# Tuning a minibinder against barstar

The starting design is a helical minibinder of 93 residues, set against barstar from Actinomycetes, an inhibitor of the ribonuclease barnase. All structures and binding effects described here are computed; none is measured.

Target sequence: MSNIVKFFVAAPSDATDALTHGPGASLRSIVFGNFDAEEALLNWEAHLTGSTFDELLDRDIPEVFAEEEDGATVFLLSDGLLAELAGSPSSRIGETANWWAAKTAEDGFPIDAFVALRILEDLVRLIREERPSGESVYCWTA

Starting binder: GWAGLSPRDKAERRMERRRREDLSPNSAEIFAERIMKYSKGPNRLDEIAEYLWGFQFVASPGQFRAQLRAVLSYLSPDEAREVLRLYEEYARA

A model of the two together, with the target as the first chain:
């Protein structure tokens, strides 16, 4: 994929402001790229919760918090995904990384299993850090 | 149009667009234009270097090389040298 991916922690107004230029420099964020974050959020939650990709998509998961037509999108990570990622032991995170790498290889957009693990571990760390009340975890992708 | 689409239809269009862009022979140039559009803060060159560092993990070596060349083509020689210097600092950290 040829895109930017940032996961970040913010209050809703800061998440809205992130749409046009990404999350502000003062916000806690992690930076990746070259994978479809919307598709990844769906695949991770489906795998971890036992839901199907289509069921989640029909429920409007992940929620589109802000978007531009043919441009950037800010997604709100679902409570279900956050709970699964925060609550999973390292062995399950490793299993999910291996599953996701295999899934992307089948789909023709391979991600190295070590890279998949790095992405998920960094995201888990971001999710587990203490957050002020009223802040959530978002994904900006462009 | 776009405003009249359901959330699911919008999601499918976004994912289809991203796959179409990735399969384009110009995918590296599309990527570089995106980097330039979204790297406008007071530390623009450092932001670009951080993006390149984060991206190399996911891209194949061939894809990353193409992306890197495309990004650097938007920069002056002095800016390109500074971005590469900053990128190498991330690599050593």
């Amino acid at each position: 994929m040829s895109n930017i991916v940032k996961f970040f922690v913010a209050a809703p107004s800061d998440a809205t402001d992130a749409l046009t230029h990404g999350p502000g420099a003062s916000l806690r964020s992690i930076v990746f790229g070259n994978f479809d974050a919307e598709e990844a959020l769906l695949n991770w939650e489906a795998h971890l919760t036992g839901s199907t990709f289509d069921e989640l998509l029909d429920r409007d998961i992940p929620e589109v918090f802000a978007e531009e037509e043919d441009g950037a999108t800010v997604f709100l990570l679902s409570d279900g995904l956050l709970a699964e990622l925060a609550g999973s032991p390292s062995s399950r995170i490793g299993e999910t990384a291996n599953w996701w790498a295999a899934k992307t290889a089948e789909d023709g957009f391979p991600i190295d299993a070590f890279v998949a693990l790095r992405i998920l571990e960094d995201l888990v760390r971001l999710i587990r850090e203490e957050r002020p009340s009223g802040e959530s975890v978002y994904c900006w992708t462009a | 149009g776009w405003a009249g689409l359901s959330p699911r239809d919008k999601a499918e269009r976004r994912m289809e667009r991203r796959r179409r862009e990735d399969l384009s022979p110009n995918s590296a140039e599309i990527f570089a234009e995106r980097i330039m559009k979204y790297s406008k803060g007071p530390n623009r060159l450092d932001e670009i270097a951080e993006y390149l560092w984060g991206f190399q993990f996911v891209a194949s070596p061939g894809q990353f090389r193409a992306q890197l060349r495309a990004v650097l083509s938007y920069l002056s020689p002095d800016e390109a040298r500074e971005v590469l210097r900053l990128y190498e600092e991330y690599a050593r950290a």

The binder's first helix lines up R8, K10, R14, R17, R18 and R19 opposite acidic target side chains, with its M15 resting against target E39 and F53. Helix 2 meets barstar's two ends, around S2, I4 and A142. Helix 3 lies along target V31 to N34 and reaches target V115. This design begins as the current lead.

## 1. M15R and F31S

Q: M15R with F31S: good idea or bad idea for binding?

A: Bad idea; predicted binding drops sharply. In helix 1, R15 forms a salt bridge with target E39 but gives up methionine's contact with target F53, and binder R19 loses its own bridge to E39. In helix 2, the small S31 only grazes target S2, where phenylalanine rested. Either change could be responsible, and neither is kept.

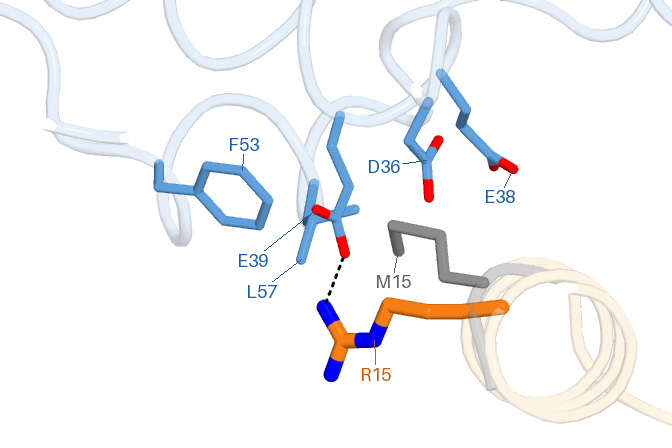
M15R, with the old side chain in gray, the new one in orange, and target residues including E39 and F53 in blue. Throughout, dashed lines are the polar contacts of just the one model drawn; some don't hold up in repeat predictions, and the text doesn't count them.

## 2. A59L

Q: Is the A59L mutant a gain, a loss or neutral for binding?

A: Neutral, by prediction. This loop alanine hardly reaches target N34, while the longer leucine settles against it. The added contact brings no clear benefit, so the current lead stays.

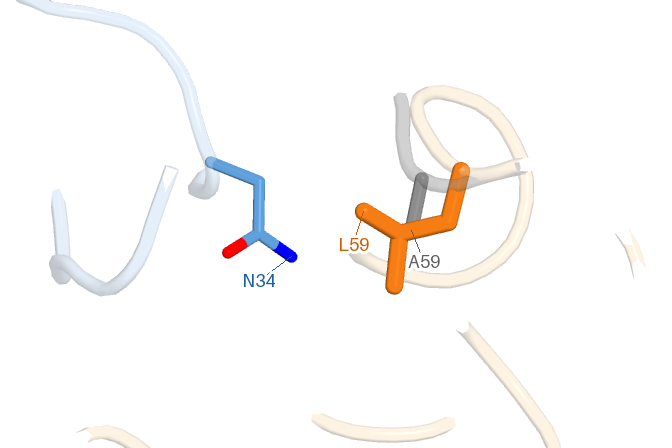
A59L beside target N34.

## 3. R14H and F55K

Q: Is binding preserved with R14H and F55K?

A: No, it is predicted to be greatly reduced, and both changes are dropped. In helix 1, the shorter, mostly neutral histidine loses R14's salt bridges to target E38 and E67. In helix 3, K55 hydrogen-bonds to target N3 and N34 but lacks the ring's contacts with target I4 and F32. Lost charge pairing and lost nonpolar contact may both contribute.

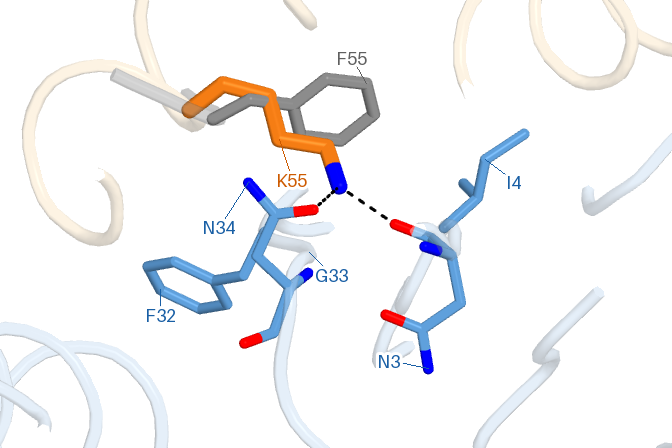
F55K among target N3, I4, F32, G33 and N34.

## 4. R34W

Q: I'm curious: does R34W hold the target more firmly than the current lead does?

A: No, far less firmly in the model. Tryptophan keeps this helix 2 position against target A142 but loses arginine's hydrogen bond to the backbone of target S2. Binder D22 picks up a bond to that backbone without rescuing the mutant. A rigid ring probably fits poorly between barstar's ends, and R34 stays.

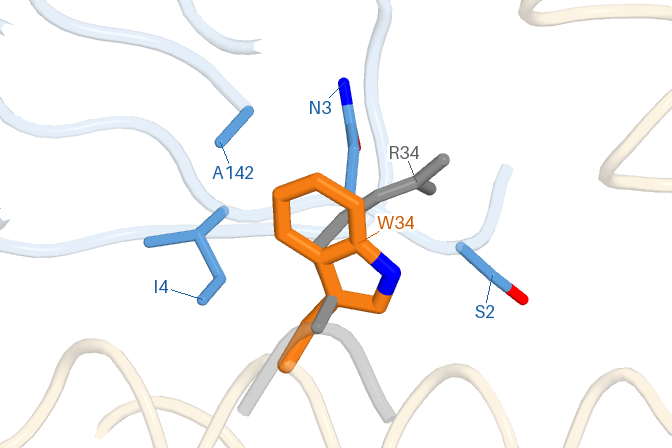
R34W with target S2, N3, I4 and A142.

## 5. R19I and F57Y

Q: Up, down or flat: where do R19I and F57Y take binding?

A: Flat, as computed. In helix 1, I19 still touches target F109 but cannot replace arginine's salt bridge to target E39. In helix 3, Y57 keeps the ring against target V115 and adds a hydrogen bond to target R118. The effects may be small or may cancel; neither change is carried forward.

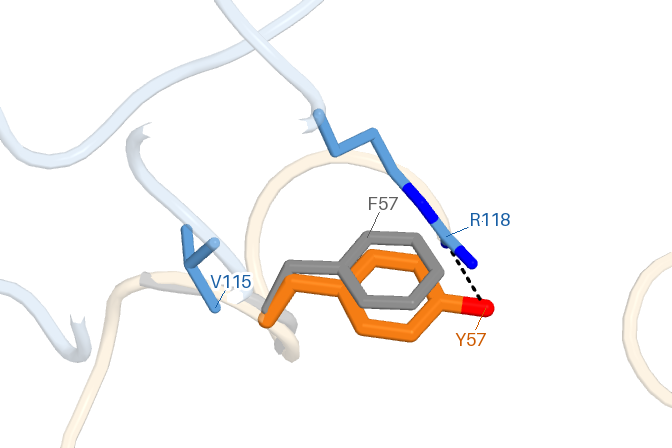
F57Y near target V115 and R118.

## 6. R18Y and R34M

Q: How about R18Y with R34M: good idea or bad?

A: Bad idea, with a large predicted drop. In helix 1, Y18 trades salt bridges to target D36 and E38 for contact with target N3 and F35 and hydrogen bonds to the nearby backbone. M34, like tryptophan, touches target A142 without bonding to target S2. That resemblance casts suspicion on position 34, though this pair cannot settle it. Both are set aside.

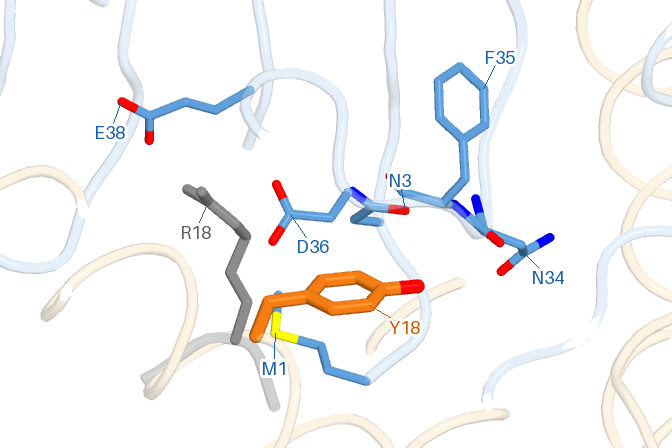
R18Y with target N3, N34, F35, D36 and E38.

## 7. K40E and V58A

Q: Gain, loss or neutral: which label fits K40E with V58A?

A: Neutral for predicted binding. Loop position 40 only brushes target H21, whichever charge it carries. In helix 3, alanine keeps valine's contact with target N34 but falls short of target I111. That contact appears dispensable here, and the current lead is unchanged.

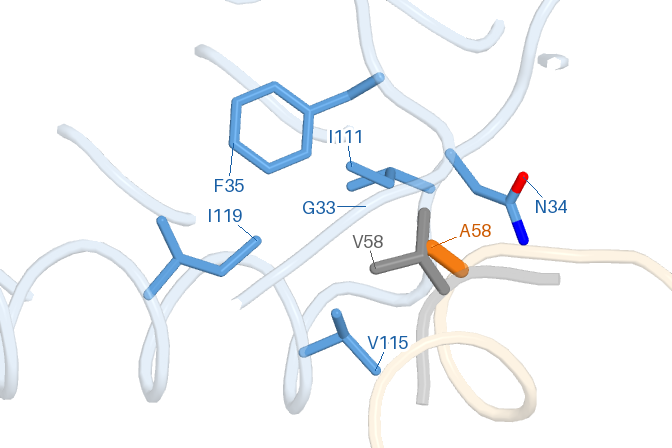
V58A with target residues including N34, I111 and V115.

## 8. V58D

Q: Does the V58D mutant preserve binding?

A: Yes, modelled binding is essentially preserved. Aspartate loses valine's contact with target I111, but it hydrogen-bonds to the backbone of target G33 and pairs with target R118. These polar interactions may just repay the cost of drawing a charge out of water. V58 remains.

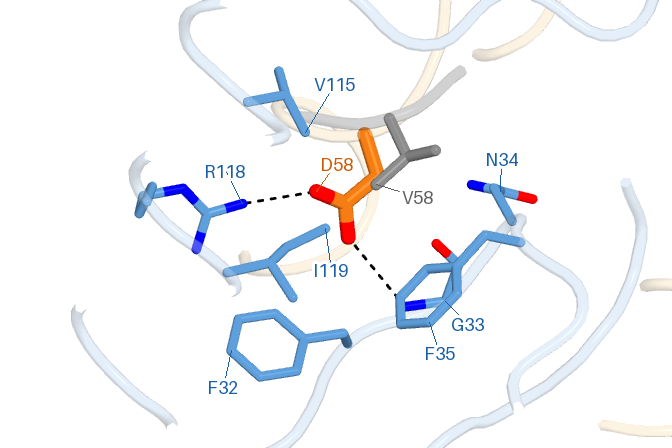
V58D with target residues including G33, N34 and R118.

## 9. R18F

Q: Would R18F leave barstar more firmly bound than the current lead does?

A: No, about as firmly, the prediction says. Arginine's salt bridges to target D36 and E38 give way to a ring lying against target M1, N3, F35 and D36. Broader surface contact seems to substitute for charge pairing. R18 stays, but this tolerance for a ring hints that R34M was the costlier change in mutant 6.

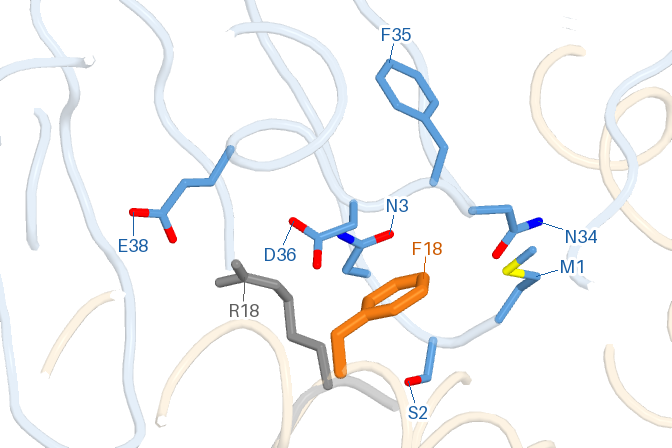
R18F among target M1, N3, F35, D36 and E38.

## 10. A11R

Q: Does A11R send binding up or down, or leave it flat?

A: Down, in the model. Alanine in helix 1 scarcely meets target E38 and L57; arginine presses against both and forms a salt bridge with E38. However, binder R8 loses its bridge to target D54, and binder M15 comes away from target E39 and F53. The bulky newcomer probably crowds its neighbors, and it is not kept.

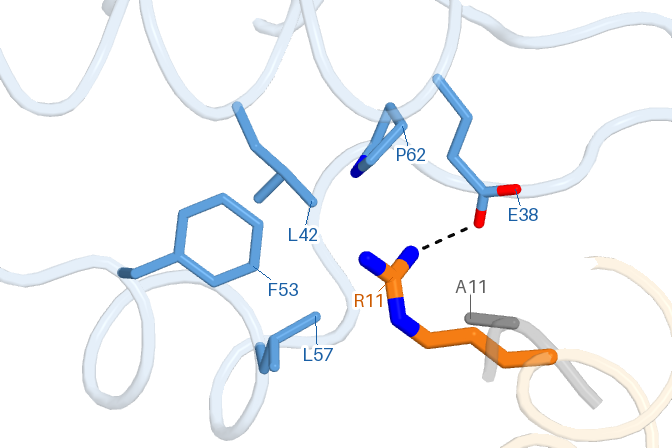
A11R with target E38, L42, F53, L57 and P62.

## 11. E12G

Q: Is E12G a good idea or a bad one for binding?

A: Neither, really; predicted binding holds steady. This helix 1 glutamate only skims target L57, and glycine makes no lasting contact. Glycine can loosen a helix, but no clear penalty shows here. The current lead stands.

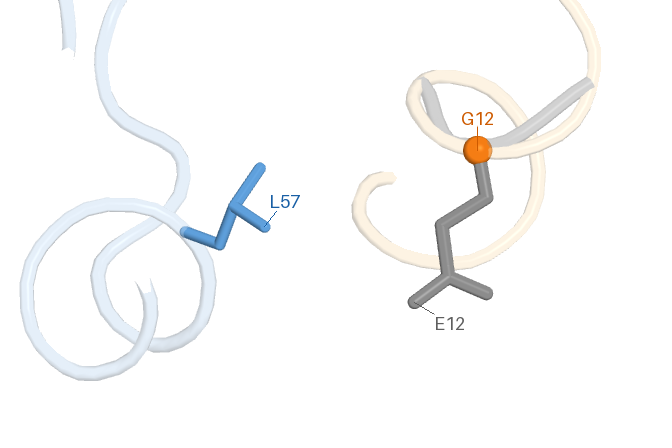
E12G near target L57.

## 12. D22A

Q: Should D22A be labelled a gain, a loss or neutral?

A: A predicted gain. Alanine keeps this helix 1 position against target M1 and F109, although aspartate's hydrogen bond to the M1 backbone disappears. A plausible reading is that a small nonpolar group suits the neighboring phenylalanine, and removing a negative charge suits an acidic target. D22A joins the current lead.

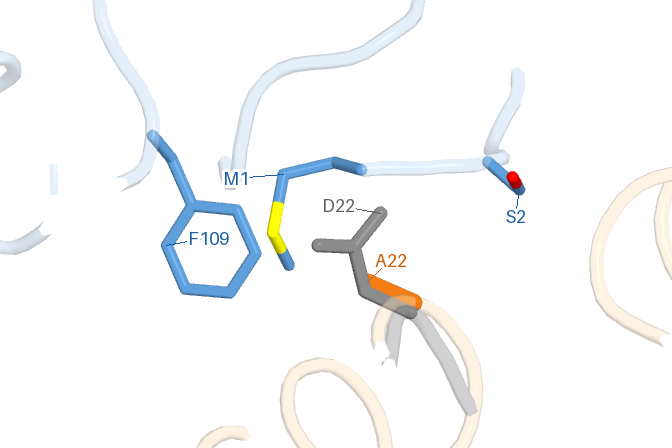
D22A with target M1, S2 and F109.

## 13. M15R and Y38H

Q: Is binding preserved when M15R comes with Y38H?

A: No, it is computed to be reduced. R15 again bridges to target E39 and leaves target F53. In the current lead, Y38 of helix 2 hydrogen-bonds to target E68 and the backbone of target A72. Histidine loses those bonds and contact with target T20, while gaining target I4. The blame cannot be divided, and neither change is kept.

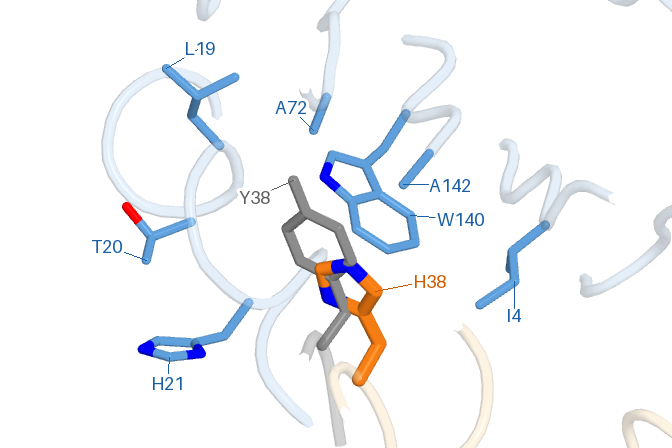
Y38H with target residues including I4, T20, A72, W140 and A142.

## 14. M15V

Q: I wonder, does M15V grip barstar more firmly than the current lead?

A: No, less firmly, by prediction. The short, branched valine makes no stable target contact where methionine reached target E39 and F53, and it is also less at home in a helix. Both M15R mutants and A11R lost the F53 contact too, which suggests that methionine's reach matters. M15 stays.

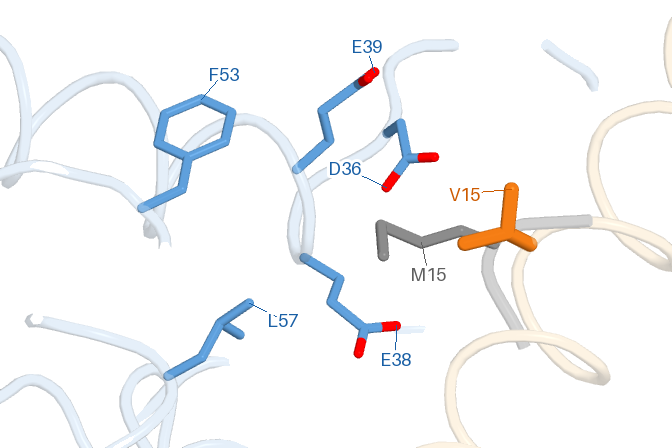
M15V with target D36, E38, E39, F53 and L57.

## 15. I35D and K37T

Q: Up, down or flat for binding with I35D and K37T?

A: Down, as modelled. In helix 2, T37 loses lysine's salt bridge to target E68, while D35 puts a charge against the nonpolar target I4, where isoleucine sat. Binder Y51 also parts from target K6, and binder F55 from target I4. Either change could hurt, and both are left behind.

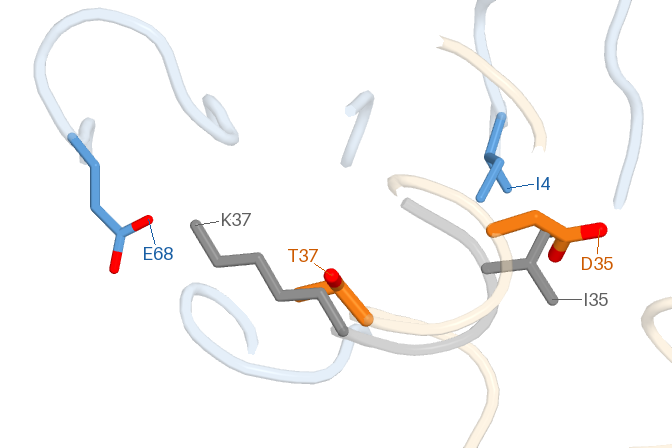
K37T and I35D with target I4 and E68.

## 16. R34K and I35V

Q: R34K plus I35V: good idea or bad idea?

A: Good idea; predicted affinity rises. In the current lead, R34 touches target A142 but no longer bonds to the backbone of target S2. Lysine does both, while the smaller V35 draws back from target I4. Binder K37 and Y38 lose their links to target E68. The restored backbone bond may explain the gain, but neither change is tested alone. Both enter the current lead.

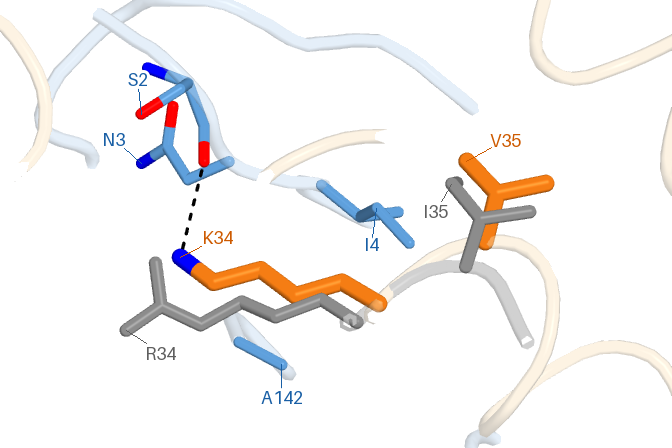
R34K and I35V with target S2, N3, I4 and A142.

## 17. F57K

Q: How would you label F57K for binding: gain, loss or neutral?

A: Gain, according to the prediction. Phenylalanine leaned on target V115; lysine instead lies along target F32 and hydrogen-bonds to the backbone of target V31. Binder K37 and Y38 recover their links to target E68, though binder Y51 loses its hydrogen bond to target K6. A flexible donor may suit this target strand, and F57K is kept.

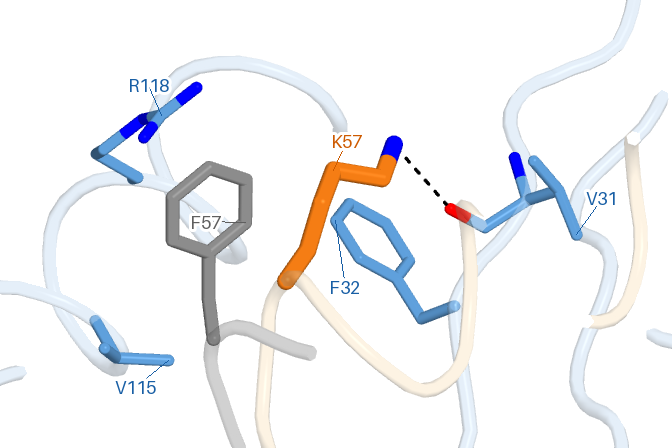
F57K with target V31, F32, V115 and R118.

## The resulting design

The best design overall carries D22A, R34K, I35V and F57K. It is predicted to bind far better than the start, and its interface is modelled with confidence.

Final binder: GWAGLSPRDKAERRMERRRREALSPNSAEIFAEKVMKYSKGPNRLDEIAEYLWGFQKVASPGQFRAQLRAVLSYLSPDEAREVLRLYEEYARA

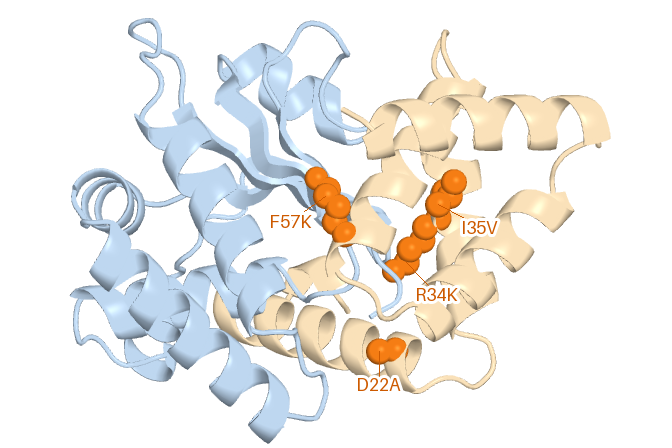
The whole final complex, with barstar in pale blue, the binder in pale orange, and side chains that differ from the start as orange spheres.

## What barstar wants from a binder

The predictions favor a positive first helix, with binder R8, K10, R14, R17 and R18 facing barstar's acids. Along that helix they favor methionine's long nonpolar side chain at 15, reaching target F53, and alanine at 11 and 22. An extra salt bridge does not seem worth displacing M15.

In helix 2, they favor a slender hydrogen-bond donor at 34, best seen as lysine alongside V35, with K37 and Y38 engaging target E68. In helix 3, the best design retains aromatic Y51 and F55 and places K57 by the backbone of target V31. Binder positions 12, 18, 19, 40, 58 and 59 each tolerate at least one substitution.

The predictions argue against tryptophan at 34, arginine at 11 and valine at 15. Less certainly, because the changes came in pairs, they also discourage arginine at 15, methionine at 34, aspartate at 35, and giving up binder R14, F31, K37, Y38 or F55.